The target is a DUF2442 domain-containing protein from Gammaproteobacteria.

Target sequence: MVITVKAAKYLENYRLSLVFDSGESGHVDLQDLVFKYDAASPLRDINYFKTFRLDEWATVIWDCGFDVSPETLYERATGKRVNWLQ

Starting antibody Fv, numbered sequentially along each chain: VH: EVQLVESGGGLVQPGGSLRLSCAASGFTLSGSIMNWVRQAPGKGLEWVSYIITLINFPYYADSVKGRFTISRDNAKNSLYLQMNSLRAEDTAVYYCARQGAKNGPDYAPLAMEYWGQGTLVTVSS VL: DIVMTQSPLSLPVTPGEPASISCRSSQSRNPFSNRIKLDWYLQKPGQSPQLLIYLVSNRSSGVPDRFSGSGSGTDFTLKISRVEAEDVGVYYCMQRSGGLTFGQGTRLEIK

Backbone model:
Amino acid sequence: MVITVKAAKYLENYRLSLVFDSGESGHVDLQDLVFKYDAASPLRDINYFKTFRLDEWATVIWDCGFDVSPETLYERATGKRVNWLQ
Amino acid sequence: EVQLVESGGGLVQPGGSLRLSCAASGFTLSGSIMNWVRQAPGKGLEWVSYIITLINFPYYADSVKGRFTISRDNAKNSLYLQMNSLRAEDTAVYYCARQGAKNGPDYAPLAMEYWGQGTLVTVSS
Amino acid sequence: DIVMTQSPLSLPVTPGEPASISCRSSQSRNPFSNRIKLDWYLQKPGQSPQLLIYLVSNRSSGVPDRFSGSGSGTDFTLKISRVEAEDVGVYYCMQRSGGLTFGQGTRLEIK
Repeated sequence: MVITVKAAKYLENYRLSLVFDSGESGHVDLQDLVFKYDAASPLRDINYFKTFRLDEWATVIWDCGFDVSPETLYERATGKRVNWLQ
Repeated sequence: EVQLVESGGGLVQPGGSLRLSCAASGFTLSGSIMNWVRQAPGKGLEWVSYIITLINFPYYADSVKGRFTISRDNAKNSLYLQMNSLRAEDTAVYYCARQGAKNGPDYAPLAMEYWGQGTLVTVSS
Repeated sequence: DIVMTQSPLSLPVTPGEPASISCRSSQSRNPFSNRIKLDWYLQKPGQSPQLLIYLVSNRSSGVPDRFSGSGSGTDFTLKISRVEAEDVGVYYCMQRSGGLTFGQGTRLEIK
């Protein structure tokens, strides 16, 4: 099964509210990724973090090239695993 | 019409410094991600640095960290590369490039669509 | 950093025939992303590079539809369905998913 992000909304700090194509929704906190990876270092400026958007691959991305896969977002936002057999 | 014109290249001794400029026209530099890419004579392309102009955030290739500084001047609509502690392997044509997009509004500015003509830097004794 | 390896490095082609250029990355993704963001550039003789394809398969403005890109994981391909004399130059793939790195280039020549 392929999961995609239908909508994303900024909440506060490094947190987003997400809606998936499954109809499920949840919140995700990305602070650990933003501060762990050098590729995400521009996002540490919260004003830049807020510039996220959805791309053609239905995931959350920033213009600097950092992104987070829909599967990672889904698992973090819902606590459920993505089935890889669909 | 979008144009990028590099200048400031020349001959310099190892250990020396140069400042490259890239004058932009046909667009406002602010809000872009601007890049320097170099090409040693007879060799391929090597990415050097970008700057996220909105937040003044630079990012560098490992080969130039600590020696090169990218900057911009929004009032002059210009991009700069300060190159210090130059080495023979820094000899190259240096291009500035703007990350741009096809006409769509959504996923626009992630590839280098606009390039200058380049300026040659030669590091030699 | 992600290393991009192109093949072939030299590609002589008869006009009107198809051409195919391969680009392979040293890794499939960073730990939190599942795809390589890959672009293709052409540098014609004596010219600056120009963007052909962005994000694997999207043609840049003004690029003819005889150019197409495809791929996933670590393997990416640029195809030219019918090579024309104006297509001569060096083709570079570039990834922008972990740093920015170019492949070594593929020189396309008319034979």

Every structure and binding outcome here is computed, and none is measured.

## Three heavy-chain loops

We begin with heavy-chain I33P, Y50D and Y107R, and predicted affinity is far lower than for the starting design. Originally, Ile33 rests on target Asp63 and Cys64, Tyr50 grazes target Pro42 and Cys64, and Tyr107 covers target Ile61. The variant has no reliable pose, so we cannot single out a cause and keep the starting design.

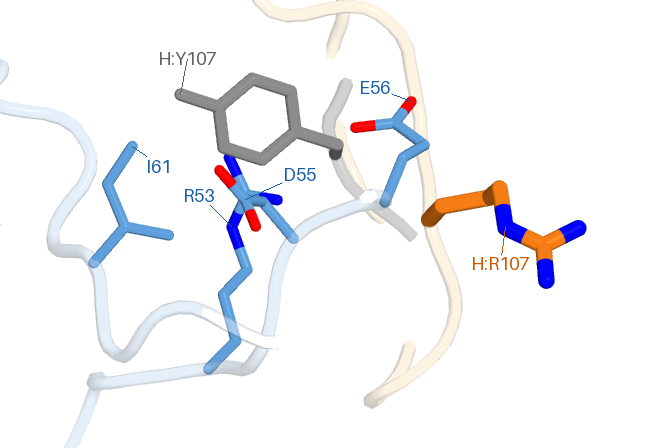
Heavy-chain Y107R near target Arg53, Asp55, Glu56 and Ile61, with the old side chain gray, the new one orange and target residues blue. Throughout, dashed lines are the polar contacts of just the one model drawn; the text follows the consensus of the predictions, so the two can differ.

## CDR-H2 and CDR-L1

The variant with heavy-chain Y59R and light-chain N30Y and N34Q, modelled with the target, is seemingly a much stronger binder. Where Tyr59 hydrogen-bonds to target Asp38, arginine forms a salt bridge and bonds to both that residue's backbone and target Ser41. Gln34 stays against target Ser69 and adds a backbone hydrogen bond to Asp67, while position 30 has no steady contact either way. The new polar links plausibly help, and all three mutations enter the current lead.

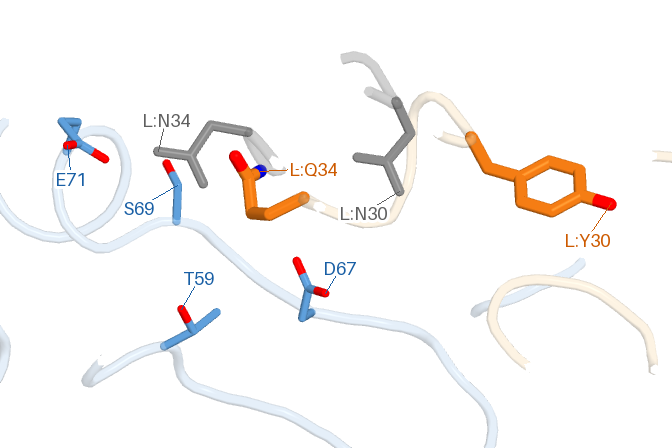
Light-chain N34Q and N30Y with target Thr59, Asp67, Ser69 and Glu71.

## An arginine in, an arginine out

Introduced into the current lead, heavy-chain L110R and light-chain R35L compromise predicted affinity. Neither residue at 110 holds a steady contact, and Leu35 lies against target Trp57 just as Arg35 does. These contacts leave the decline unexplained, and we keep neither mutation.

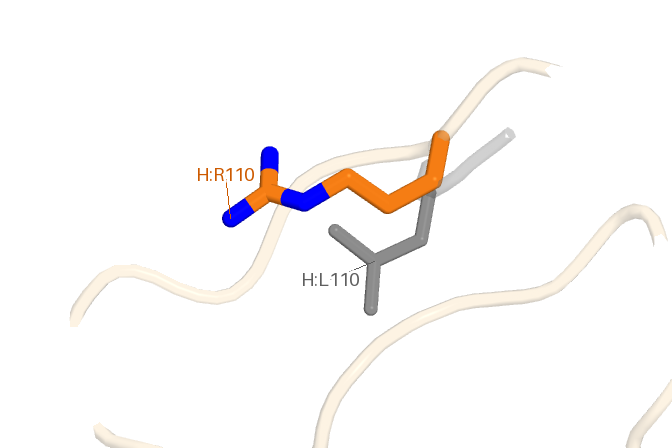
Heavy-chain L110R, with no target residue close enough to draw.

## Both CDR3 loops

Heavy-chain K102R with light-chain S97E is predicted to enhance affinity. Lys102 has no steady partner, but arginine hydrogen-bonds to target Thr51 and forms a salt bridge with Asp63, perhaps outweighing the nearby positive charge of target Arg53. Glu97 gives up serine's faint touch on target Cys64 and Gly65. Both mutations join the current lead.

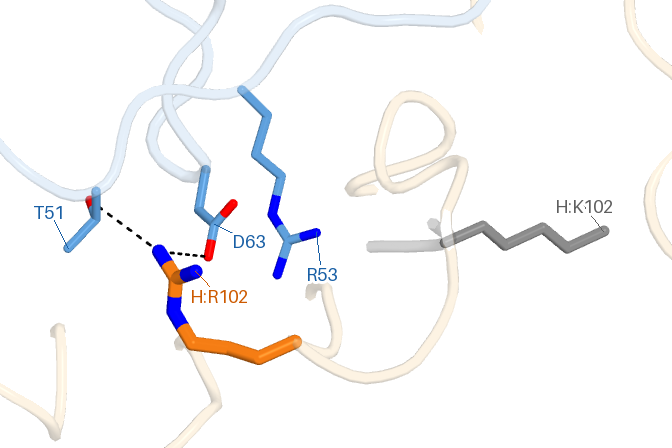
Heavy-chain K102R with target Thr51, Arg53 and Asp63, the old binder laid onto the new pose.

## Histidine and arginine

Combining heavy-chain I33H and light-chain K37R gives a variant predicted to bind far less tightly than the current lead. Ile33 normally sits on target Asp63 and Cys64, while Lys37 bonds to the backbone of target Gly65 and pairs with Asp67. Larger side chains may crowd these neighboring sites, but there is no dependable pose to check. We set both aside.

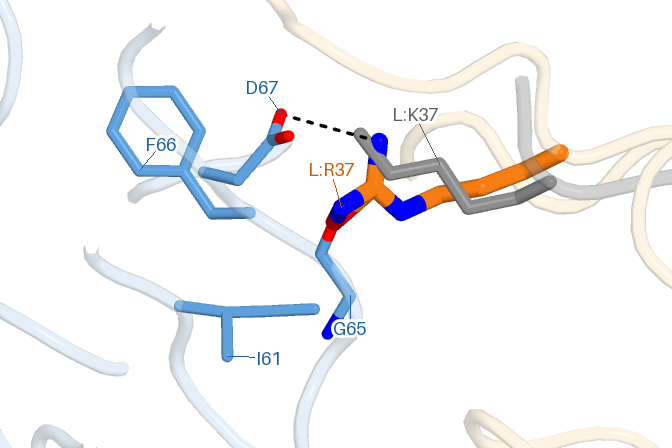
Light-chain K37R near target Ile61, Gly65, Phe66 and Asp67.

## Returning to position 59

With heavy-chain R59Y and Y107G, predicted affinity is similar to that of the current lead, which stays. Tyrosine trades the salt bridge for hydrogen bonding and packing at target Asp38. Glycine hardly reaches target Arg53, where the Tyr107 ring rests. So neither Arg59 nor that ring seems indispensable here, which cautions against crediting the earlier gain to arginine alone.

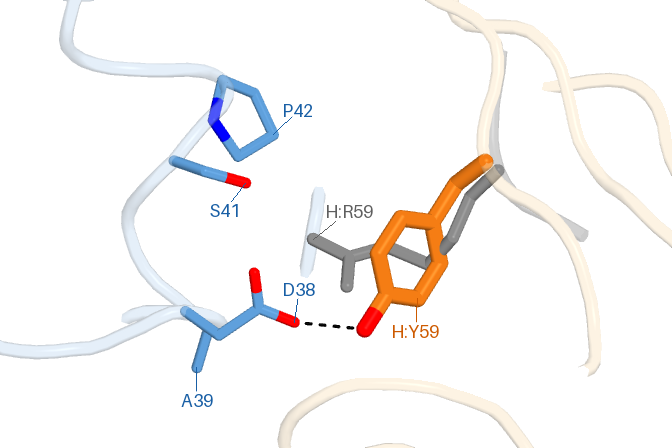
Heavy-chain R59Y with target Asp38, Ala39, Ser41 and Pro42.

## Two CDR-L1 positions

The light-chain F32M and K37R variant is seemingly a weaker binder in the model, and we leave it behind. Phe32 nestles among target Leu33, Tyr37, Phe66 and Thr72. Methionine keeps the backbone bonds to target Ser69 but exchanges Phe66 for Val68, while Arg37 preserves lysine's links to target Gly65 and Asp67. The missing aromatic ring is therefore the likelier cost.

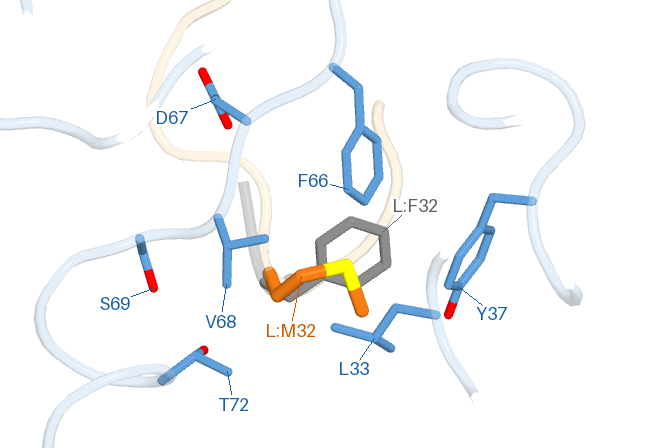
Light-chain F32M among target Leu33, Tyr37, Phe66, Asp67, Val68, Ser69 and Thr72.

## Valine and leucine

With light-chain R35V and G98L introduced, predicted affinity is conserved, and the current lead stands. Valine gives up arginine's salt bridge to target Asp55 and its contact with Trp57, settling against target Thr59 and Ile61. Leu98 leans on target Asp38 and Ala39, where glycine only brushes Ala39. New packing may offset the lost charge pair.

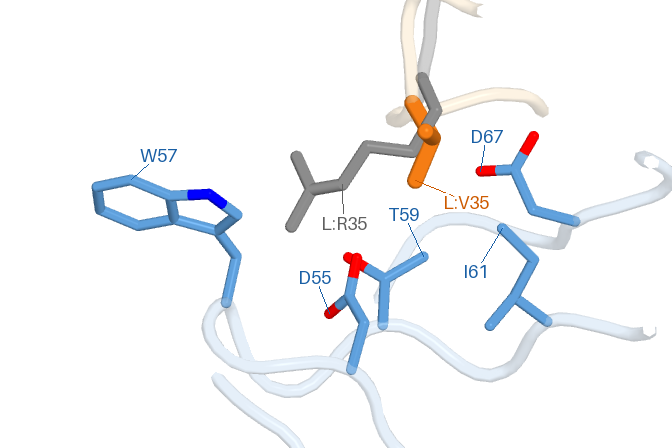
Light-chain R35V with target Asp55, Trp57, Thr59, Ile61 and Asp67.

## Two hydrophobic substitutions

Heavy-chain I55V with light-chain F32L is an affinity-reducing change in the prediction, so neither carries forward. Val55 keeps isoleucine's contacts with target Asp45 and Tyr48 and adds Asn47. Leu32 still touches target Leu33 but loses Tyr37, Phe66 and Thr72. As with methionine, this suggests that a broad aromatic ring fills the patch better.

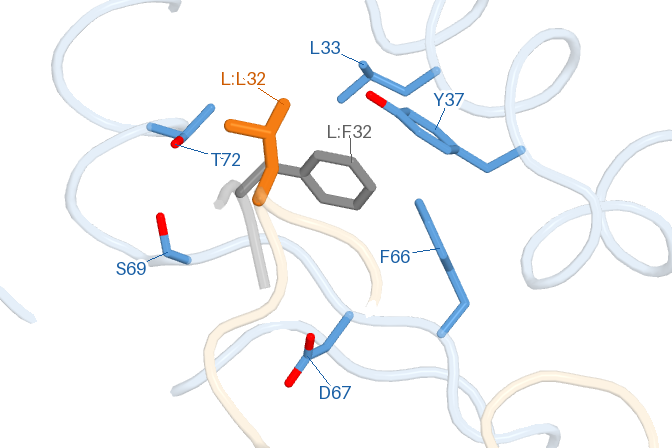
Light-chain F32L with target Leu33, Tyr37, Phe66, Asp67, Ser69 and Thr72.

## CDR-H1 and CDR-H2

The heavy-chain I33A and L54Y variant is expected to bind far less tightly than the current lead, and we discard it. Alanine loses isoleucine's hold on target Asp63 and Cys64, while Tyr54, like leucine, only skims target Tyr48 and Thr51. With the proline and histidine results, this points to a need for Ile33's nonpolar bulk, although it never changes alone.

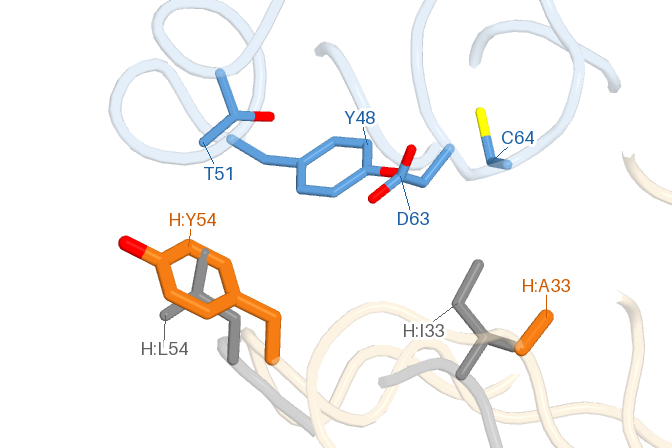
Heavy-chain I33A and L54Y with target Tyr48, Thr51, Asp63 and Cys64.

## Charges in CDR-H3

For heavy-chain N103D and L110R, predicted affinity is higher than the current lead's. Asn103 has no steady contact, whereas aspartate forms a salt bridge with target Arg53. Arg110 loses the contact leucine now makes with target Asp63, but heavy-chain Pro109 settles on target Ile61 and Tyr107 gains a backbone bond to target Glu56. L110R also appears in an earlier, unfavorable variant, so the new salt bridge is the more plausible benefit. We carry both forward.

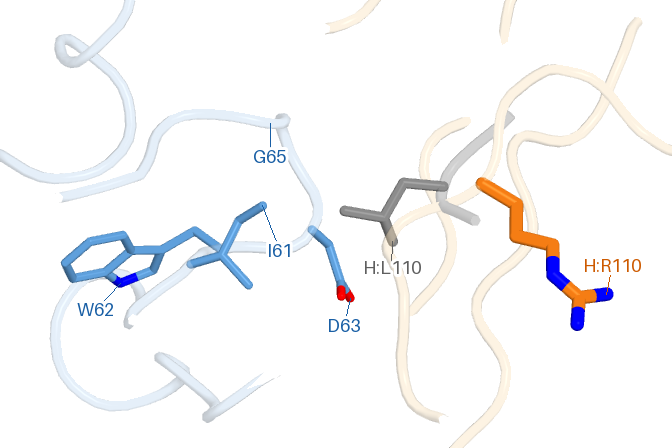
Heavy-chain L110R near target Ile61, Trp62, Asp63 and Gly65.

## Around target Pro42

Modelled in the complex, the heavy-chain I52M and F57Y variant looks like a much weaker binder and is dropped. Met52 retains isoleucine's contacts with target Pro42 and Tyr48 and adds Cys64. Tyr57 keeps phenylalanine's packing on target Ser41 and Pro42 and adds a hydrogen bond to Ser41. Heavy-chain Ile55 slips off target Pro42, but the contacts hardly explain so large a fall.

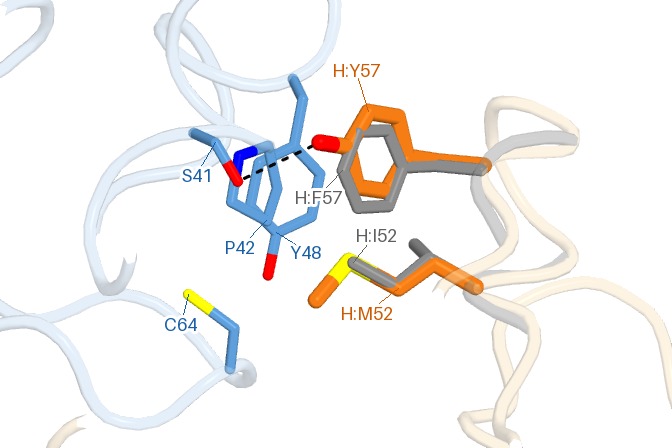
Heavy-chain I52M and F57Y with target Ser41, Pro42, Tyr48 and Cys64.

## Three smaller side chains

Introducing heavy-chain I55V and A108G with light-chain Y30L lowers predicted affinity, so the current lead remains. Val55 exchanges target Pro42 for Asn47, Gly108 loses a faint contact with target Glu56, and Leu30 covers target Tyr37 as tyrosine does. Heavy-chain Tyr107 also loses hydrogen bonds to target Glu56 and Asp63, perhaps because the adjacent glycine loosens the loop.

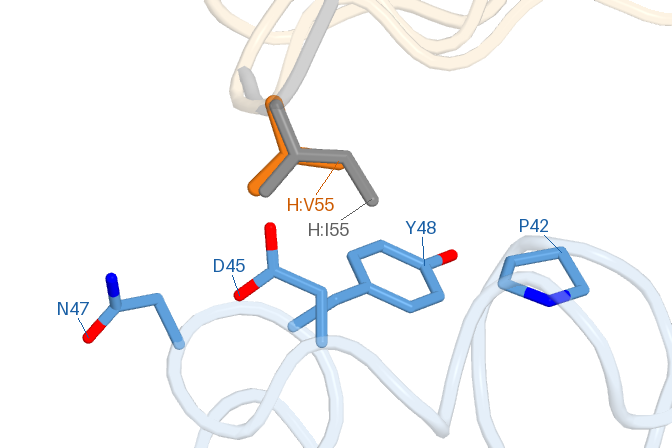
Heavy-chain I55V with target Pro42, Asp45, Asn47 and Tyr48.

## Two lysines

Heavy-chain D103K with light-chain R35K is computed to reduce affinity sharply, and we keep neither. Lys103 loses aspartate's salt bridge to target Arg53 and would be expected to repel it. Lys35 still pairs with target Asp55 but lacks arginine's contacts with Glu56, Trp57 and Ile61. Either loss could matter.

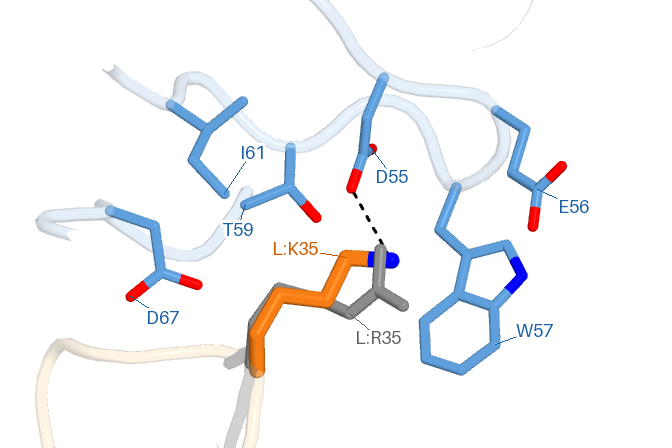
Light-chain R35K with target Asp55, Glu56, Trp57, Thr59, Ile61 and Asp67.

## Isoleucine and proline

Together, heavy-chain Y50I and light-chain S33P give a variant predicted to bind much less tightly than the current lead, which we retain. Ile50 loses tyrosine's marginal contact with target Pro42. Pro33 cannot supply serine's hydrogen bond to target Asp67 and may distort the loop. Heavy-chain Arg59 and Tyr107 also lose hydrogen bonds, suggesting a wider disturbance.

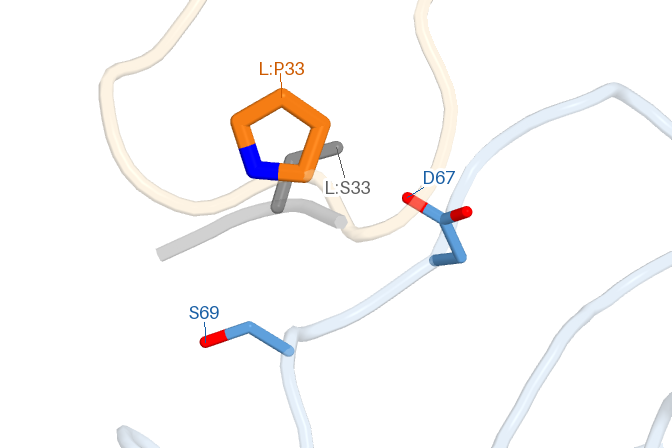
Light-chain S33P with target Asp67 and Ser69.

## Polar substitutions

With heavy-chain R59Q and light-chain S33T and Q34S, predicted affinity is lower, and we keep none of them. Gln59 holds target Ser41 but, unlike arginine or tyrosine, leaves Asp38 unengaged. Thr33 replaces serine's hydrogen bond to target Asp67 with simple packing. Ser34 adds a bond to that aspartate but loses glutamine's contact with target Trp57. Any of these losses may contribute.

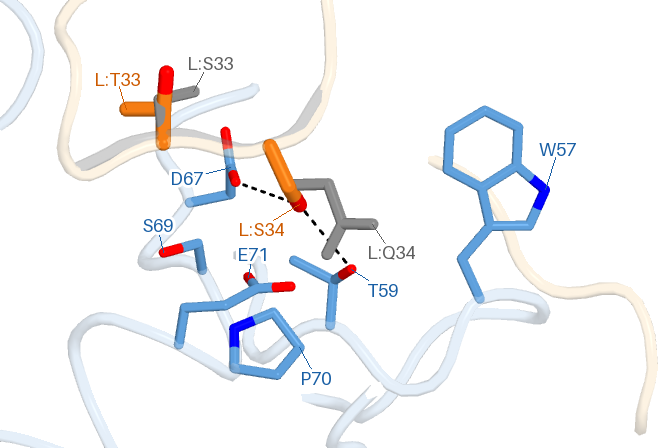
Light-chain Q34S and S33T with target Trp57, Thr59, Asp67, Ser69, Pro70 and Glu71.

## What this target wants

The best design carries heavy-chain Y59R, K102R, N103D and L110R, and light-chain N30Y, N34Q and S97E. It has a confidently modelled interface and is predicted to bind far better than the starting design.

Final sequence: VH: EVQLVESGGGLVQPGGSLRLSCAASGFTLSGSIMNWVRQAPGKGLEWVSYIITLINFPRYADSVKGRFTISRDNAKNSLYLQMNSLRAEDTAVYYCARQGARDGPDYAPRAMEYWGQGTLVTVSS VL: DIVMTQSPLSLPVTPGEPASISCRSSQSRYPFSQRIKLDWYLQKPGQSPQLLIYLVSNRSSGVPDRFSGSGSGTDFTLKISRVEAEDVGVYYCMQREGGLTFGQGTRLEIK

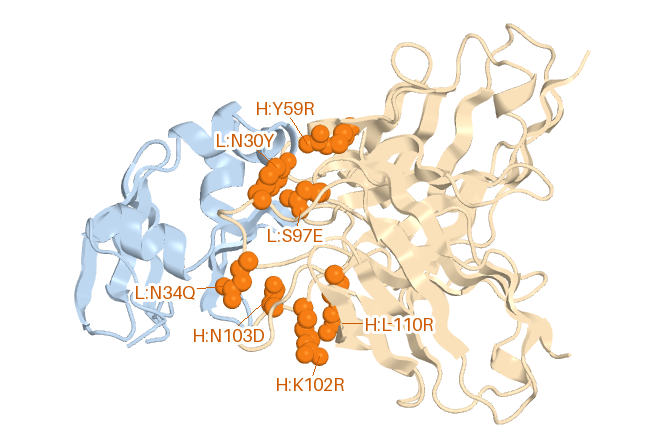
The whole final complex, with the target pale blue, the binder pale orange and side chains that differ from the start as orange spheres.

On the heavy chain, the predictions favor nonpolar packing: Ile33 on target Asp63 and Cys64, and Ile52, Ile55 and Phe57 around target Pro42. They also favor an acidic residue at 103 facing target Arg53, and arginine or tyrosine at 59 to engage target Asp38. Tyr107 and Pro109 cover target Ile61, though Arg102's earlier contacts do not persist in the final model.

On the light chain, they favor an aromatic ring at 32 against target Leu33, Tyr37 and Phe66, with Ser33, Gln34 and Lys37 making polar links to target Asp67. Arg35 combines packing with salt bridges to target Asp55 and Glu56, although valine is tolerated in one variant.

The predictions argue against replacing heavy-chain Ile33, light-chain Phe32 or light-chain Ser33, placing a positive charge opposite target Arg53 at heavy-chain 103, or altering the cluster around target Pro42, even to add contacts. Because mutations always come in groups here, each preference remains an inference.